# Reworking a Three-Helix Minibinder against a Baseplate Protein J-like Domain

The target is a baseplate protein J-like domain-containing protein from the Terrabacteria group. Proteins of the baseplate J family are structural parts of the baseplates of contractile phage tails and related machines. The binder is a minibinder whose second and third helices face the target.

Target sequence: MPTTNTRNLTLTTVGANTTIEVTYNAVFSVFERHLAGLGLVFQEQIAVIGIDPPGSVTGTVVANFATQVLPVTDGVAPQVIARTRSITVARASLQEDPALGDNDEIRCRIRIASVGIPPAVTADAFTDEEILVG

Starting binder sequence: NYNFEEMSMAELREALEEIVRESYSWIRRARRGGMSAENREEMDYLERMLEGVAARGRATESLKKLRTYAKILDVLLNRIKEVALQ

The structures and the binding effects described here are all computed predictions; nothing has been measured.

The site on the target combines a helix, bearing Phe31, Glu32, His34, Leu35 and Leu38, with the chain start at Met1 and Pro2 and a stretch from Gly116 to Val121. It is largely greasy, with Glu32 as a charged exception.

In the starting model, helix 2 of the binder covers the chain start and the later stretch. Binder Glu41 and Glu42 lie against target Met1, and the side chain of Glu42 also hydrogen-bonds to the Met1 backbone, although its negative charge sits near that of target Glu32. Binder Tyr45, Arg48, Met49, Val53 and Arg56 continue along the target's Pro2, Leu35 and the Gly116 to Val121 stretch, while binder Leu46 reaches target Phe31. Helix 3 covers the target's helix: binder Lys71 and Ile72 meet Leu38, Val75 meets Phe31, His34 and Leu35, and Leu76 and Arg79 meet Phe31.

Each round below changes the best design so far, which at first is the starting design.

## E41R

Given E41R, the variant is expected to equal the best design so far in binding the target, so Glu41 stays. This helix 2 residue rests against target Met1 at the edge of the site. The arginine only grazes Met1, and the reversed charge makes little predicted difference. The Met1 contact at this position probably contributes little.

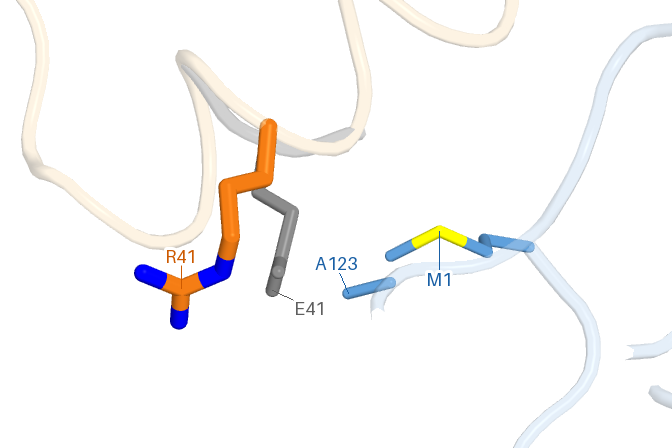
Close-up of E41R, with the old side chain in gray, the new one in orange and target residues Met1 and Ala123 in blue. In every panel, a dashed line is a polar contact in that particular model; the discussion ignores those that don't recur across predictions.

## E41F + L76W + R79I

E41F + L76W + R79I is expected to weaken binding severely, and none of the changes is kept. Binder Glu41 had lain against target Met1, and binder Leu76 and Arg79, both on helix 3, against target Phe31. The model cannot place the variant on the target with any certainty, so its contacts cannot be read. Tryptophan's bulk may be hard to fit beside Phe31, but this round cannot separate the three changes.

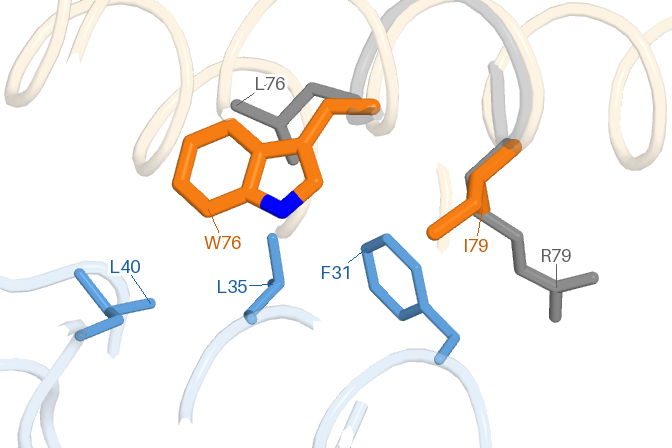
Close-up of L76W and R79I, laid onto the earlier design's pose, with target residues Phe31, Leu35 and Leu40.

## E41D + E42T + L76Y

The E41D + E42T + L76Y form of the binder is predicted to grip the target far less tightly, and the earlier residues stay. Asp41 and Thr42 both lose their hold on target Met1, including the hydrogen bond that Glu42 made to its backbone. Tyr76 keeps Phe31 and adds Leu35 on the target. Elsewhere, binder Tyr45 loses Pro2, Arg48 its hydrogen bond to the Val121 backbone, and Met49 its contact with Leu35. The shorter side chains at 41 and 42 may no longer reach Met1, though the share of each change is unknown.

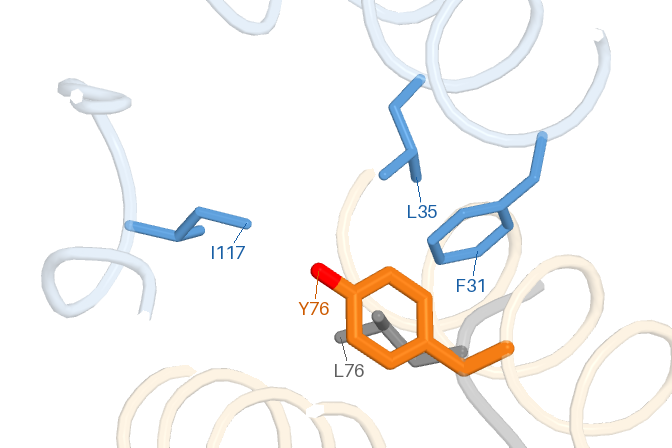
Close-up of L76Y, with target residues Phe31, Leu35 and Ile117.

## R48K

Given R48K, the variant is expected to equal the best design so far in binding the target; Arg48 stays. From helix 2, the arginine lies on target Ala120 and hydrogen-bonds to the backbone of Val121. Lysine holds neither contact reliably, yet the predicted binding hardly moves. Both residues carry a positive charge, which may be enough here.

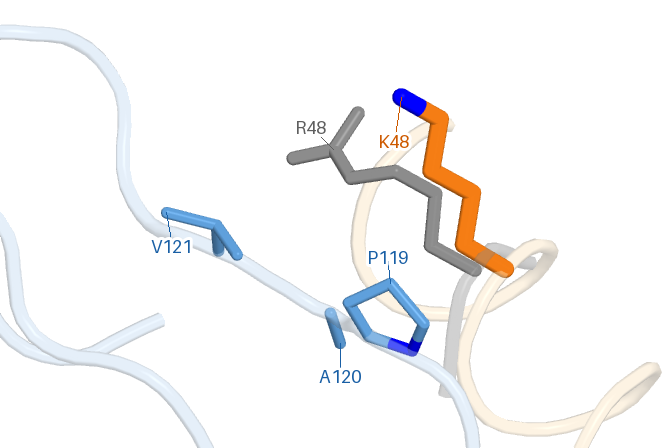
Close-up of R48K, with target residues Pro119, Ala120 and Val121.

## R79V

R79V is expected to weaken binding by a large margin, and Arg79 is retained. This helix 3 residue lies against target Phe31, and valine still does. The whole pose shifts, however: binder Glu41 and Glu42 lose target Met1, while binder Met49 gains Val121. One likely reason is the loss of arginine's positive charge, which can interact favorably with an aromatic ring such as that of Phe31.

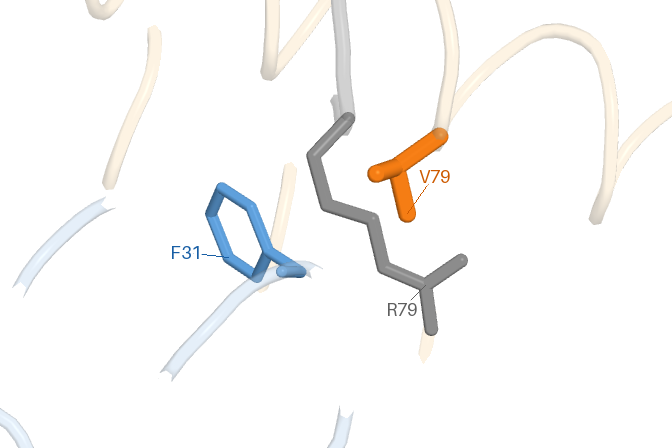
Close-up of R79V, with target residue Phe31.

## R79Y

The R79Y form of the binder is predicted to grip the target less tightly, so Arg79 remains. Tyrosine, too, keeps its contact with target Phe31, while binder Tyr45 loses Val121. An aromatic side chain meeting an aromatic one seems a reasonable match, but tyrosine, like valine, lacks arginine's positive charge, and that may again be what is missed.

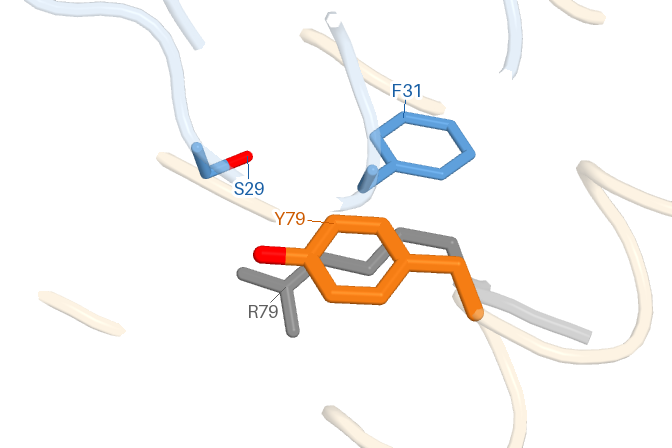
Close-up of R79Y, with target residues Ser29 and Phe31.

## V75F

Given V75F, the variant is expected to fall short of the best design so far in binding the target, and Val75 stays. This residue sits in the middle of helix 3's contact with the target, touching Phe31, His34 and Leu35. Phenylalanine touches all of them too. Binder Tyr45 gains a hydrogen bond to target Glu32, but binder Glu42 no longer lies against Met1. The larger ring may crowd a space that valine already fills.

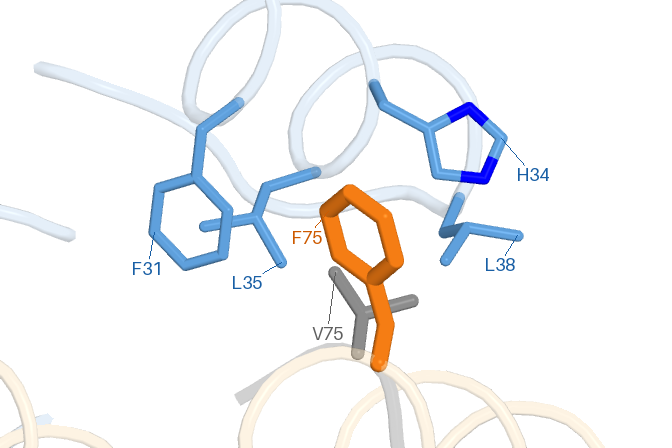
Close-up of V75F, with target residues Phe31, His34, Leu35 and Leu38.

## E42L

E42L is expected to weaken binding, and Glu42 is kept. Leucine still lies against target Met1 and removes a negative charge from the neighborhood of target Glu32. What it cannot do is hydrogen-bond to the Met1 backbone as glutamate does. The lost hydrogen bond probably outweighs any relief from the like charges.

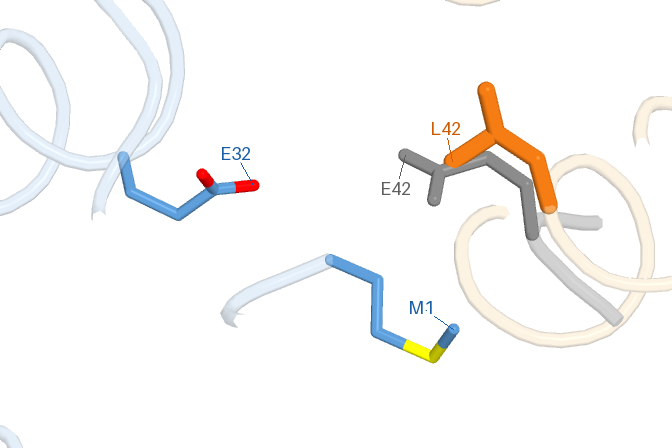
Close-up of E42L, with target residues Met1 and Glu32.

## E41S

The E41S form of the binder is predicted to grip the target just as tightly, so there is no reason to replace Glu41. The small serine only grazes target Met1, and neighboring Glu42 also stops lying against it. As with arginine, giving up most of the contact at position 41 has little predicted cost, which suggests that the position is peripheral.

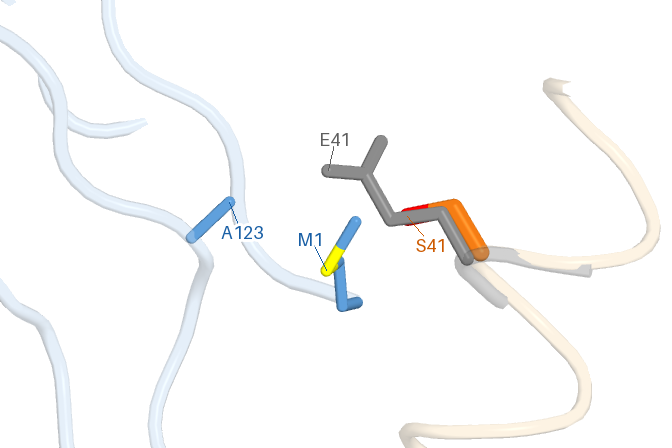
Close-up of E41S, with target residues Met1 and Ala123.

## K71R

Given K71R, the variant is expected to equal the best design so far in binding the target, and Lys71 stays. At one end of the helix 3 contact, lysine lies along target Leu38; arginine merely brushes it. The positive charge is preserved, and Leu38 offers no charge or polar side chain that would favor one over the other.

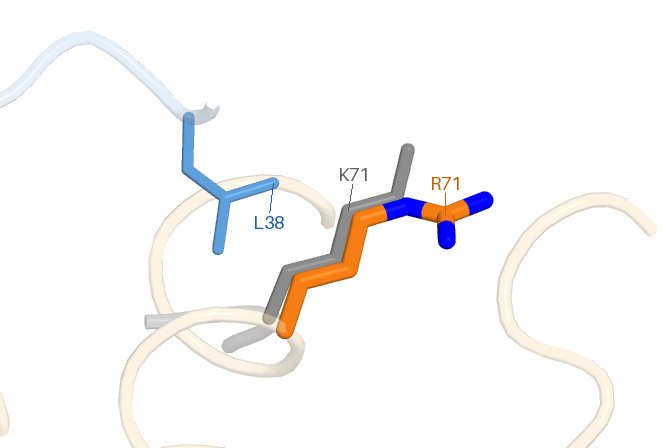
Close-up of K71R, with target residue Leu38.

## F4Y + L46S + I72M

F4Y + L46S + I72M is expected to improve binding, and all three changes are carried forward. Position 4, in a loop of the binder, has no lasting contact with the target before or after. On helix 2, Ser46 gives up the contact that Leu46 made with target Phe31. On helix 3, Ile72 touched only Leu38, whereas Met72 reaches Leu35, Leu38, Gly39 and Leu40. Methionine's long, greasy side chain suits this patch and may account for the gain, but the changes were not tested apart.

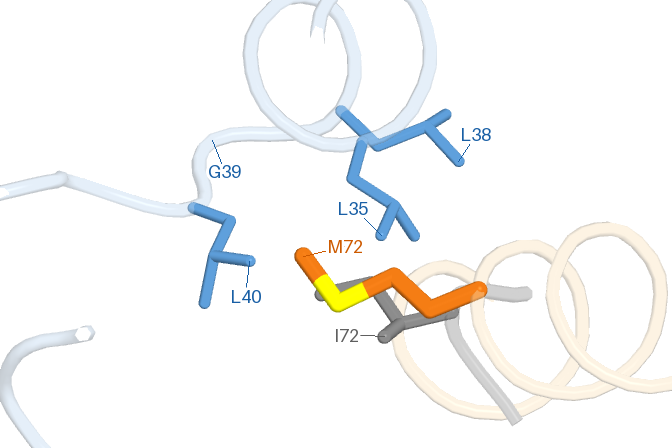
Close-up of I72M, with target residues Leu35, Leu38, Gly39 and Leu40.

## E41L + E42R + N78L

The E41L + E42R + N78L form of the binder is predicted to grip the target less tightly, and none of it is kept. Leu41 and Arg42 still lie against target Met1, but the hydrogen bond from position 42 to its backbone is gone. On helix 3, Leu78 gains a contact with target Phe31 that Asn78 lacked. Binder Arg48 also loses its hydrogen bond to the Val121 backbone. The missing hydrogen bonds may outweigh the added greasy contact, though no single change can be blamed.

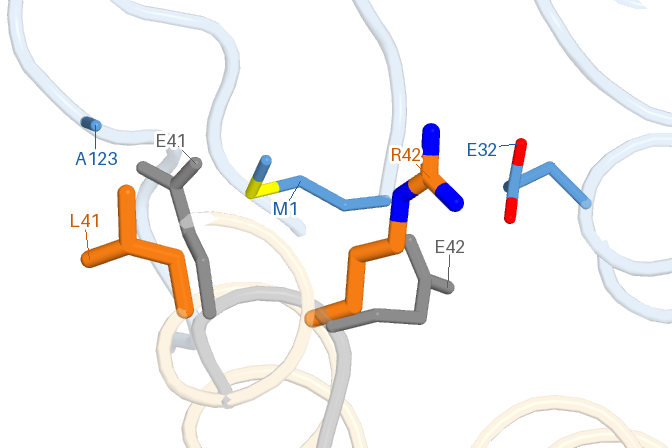
Close-up of E42R and E41L, with target residues Met1, Glu32 and Ala123.

## R21E

Given R21E, the variant is expected to equal the best design so far in binding the target; Arg21 stays. The residue lies on helix 1, and neither arginine nor glutamate has a lasting contact with the target. Even a reversal of charge probably matters little this far from the site.

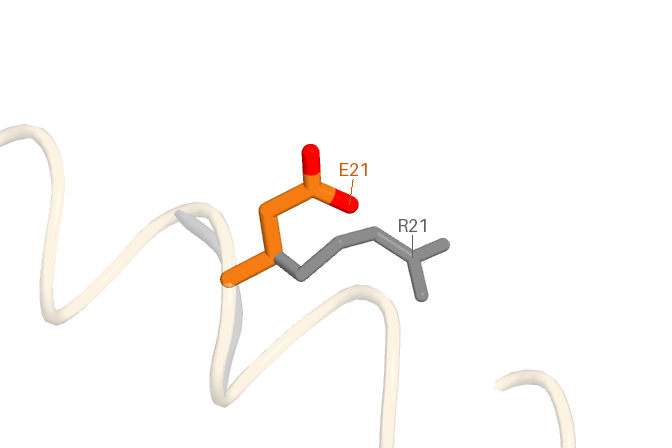
Close-up of R21E, with no target residue close enough to be drawn.

## R56A

R56A is expected to improve binding, and Ala56 is carried forward. Arg56, on helix 2, hydrogen-bonds to the backbone of target Gly116; alanine gives that up and only skims Pro118. Nearby, binder Arg48 and Met49 now lie against target Val121, but Arg48 loses its hydrogen bond to that residue's backbone, and both Tyr45 and Met49 leave Ala120. This mix of gains and losses does not clearly explain the improvement.

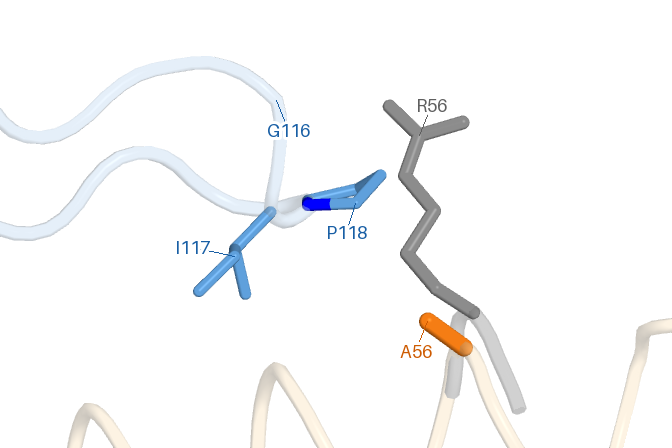
Close-up of R56A, with target residues Gly116, Ile117 and Pro118.

## E41F

The E41F form of the binder is predicted to grip the target just as tightly, and Glu41 stays. Phenylalanine only grazes target Met1, while binder Tyr69 picks up a contact with target Ile117. A large aromatic side chain thus fares no differently here from a charged or a small one, in keeping with a position at the rim.

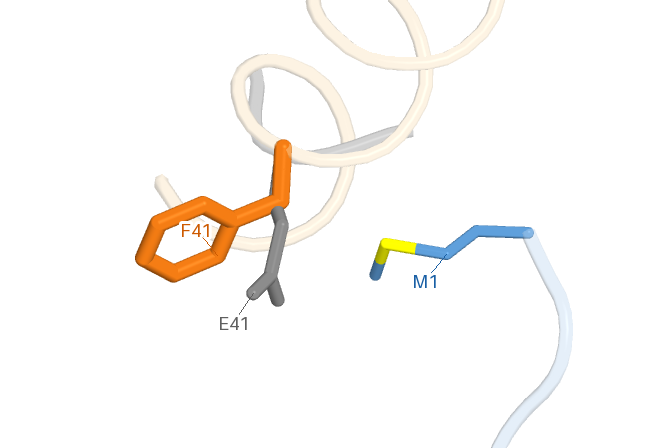
Close-up of E41F, with target residue Met1.

## M49K + V53S + A56L

Given M49K + V53S + A56L, the variant is expected to fall far short of the best design so far in binding the target, and all three changes are dropped. Met49 lies against target Leu40 and Val121, Val53 against Ile117, and Ala56 only skims Pro118. The model finds no reliable placement for the variant. Putting a charged and a polar side chain against greasy target residues is a plausible cause, but the effect of Leu56 cannot be separated out.

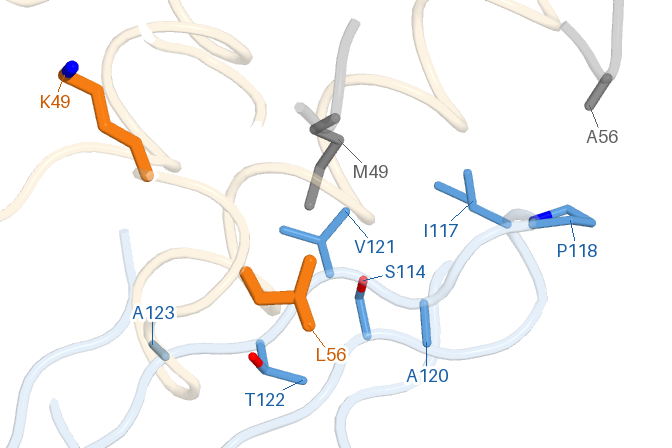
Close-up of M49K and A56L, laid onto the earlier design's pose, with target residues including Ile117, Pro118, Val121 and Thr122.

## Y45F + V75N + L76A

Y45F + V75N + L76A is expected to leave binding as is, and the earlier residues stay. Phe45 keeps target Met1, Pro2 and Val121 and adds Phe31. Asn75 keeps Phe31 but loses Leu35. Leu76 has no lasting target contact in the best design so far, yet the smaller Ala76 lies against Phe31. Binder Met49 also gains Leu35, and Thr68 gains Leu38. Gains and losses may cancel, so the round does not show what each change does alone.

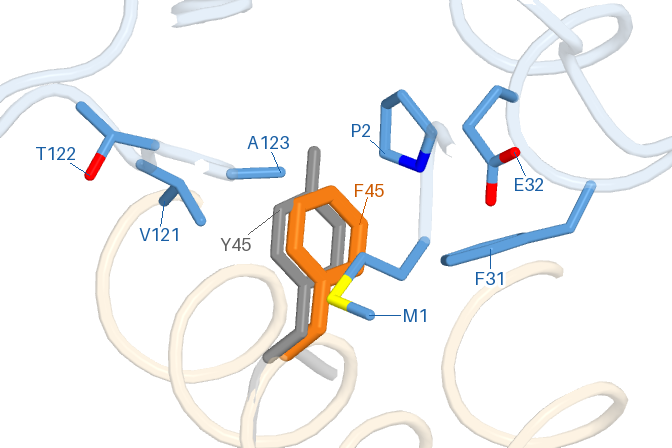
Close-up of Y45F, with target residues including Met1, Pro2, Phe31, Glu32 and Val121.

## L76T

The L76T form of the binder is predicted to grip the target more tightly, and Thr76 is carried forward. Where Leu76 had no lasting contact, threonine lies against target Phe31. Binder Tyr45 also gains Phe31, and Met49 gains Leu35. The smaller side chain may let helix 3 and its neighbors settle closer to the target's helix.

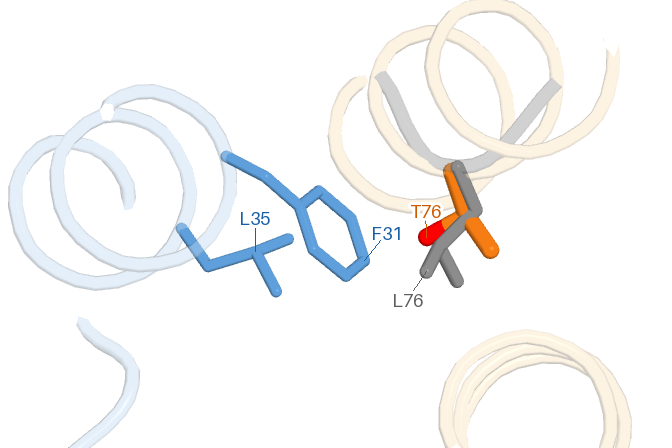
Close-up of L76T, with target residues Phe31 and Leu35.

## The resulting design

The best design overall is the L76T variant, which combines F4Y, L46S, I72M, R56A and L76T. It is predicted to bind far better than the starting design, and its modelled interface is confident.

Final binder sequence: NYNYEEMSMAELREALEEIVRESYSWIRRARRGGMSAENREEMDYSERMLEGVAAAGRATESLKKLRTYAKMLDVTLNRIKEVALQ

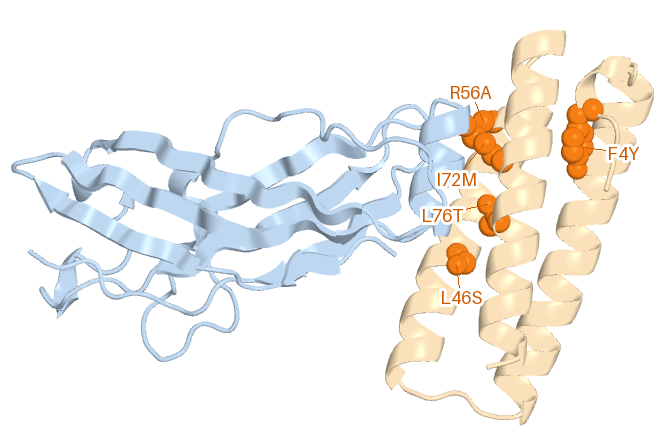
The whole final complex, with the target in pale blue, the binder in pale orange and the side chains that differ from the start as orange spheres.

## What this target wants from a binder

The predictions favor a binder that covers the target's Phe31, Leu35, Leu38 and Leu40 with fitted, mostly greasy side chains while holding the chain start at Met1.

On helix 3, position 79 favors arginine: valine and tyrosine both keep Phe31 but are predicted to bind less well. Position 76 favors a small side chain, with threonine the clearest case; tryptophan and tyrosine appeared only in combinations that fared far worse. At position 75, valine is preferred to phenylalanine, while asparagine was tolerated in company. Methionine at 72 covers the leucine patch well, though its benefit was never isolated.

On helix 2, position 42 favors glutamate, which hydrogen-bonds to the Met1 backbone. Leucine alone is predicted to be worse, and threonine and arginine appeared only in losing combinations. Alanine at 56 is favored over arginine, for reasons the contacts leave open. Met49 and Val53 are best left greasy, a cautious reading because their polar replacements were tested together with A56L.

Other positions are more forgiving. Position 41 accepts arginine, serine or phenylalanine with little predicted change, and lysine can stand in for arginine at 48, as arginine can for lysine at 71. Effort is better spent on the helix 3 contact with Phe31 and the leucines. The main things to avoid are bulk at 75 and 76, loss of the positive charge at 79, and loss of the hydrogen bond from 42.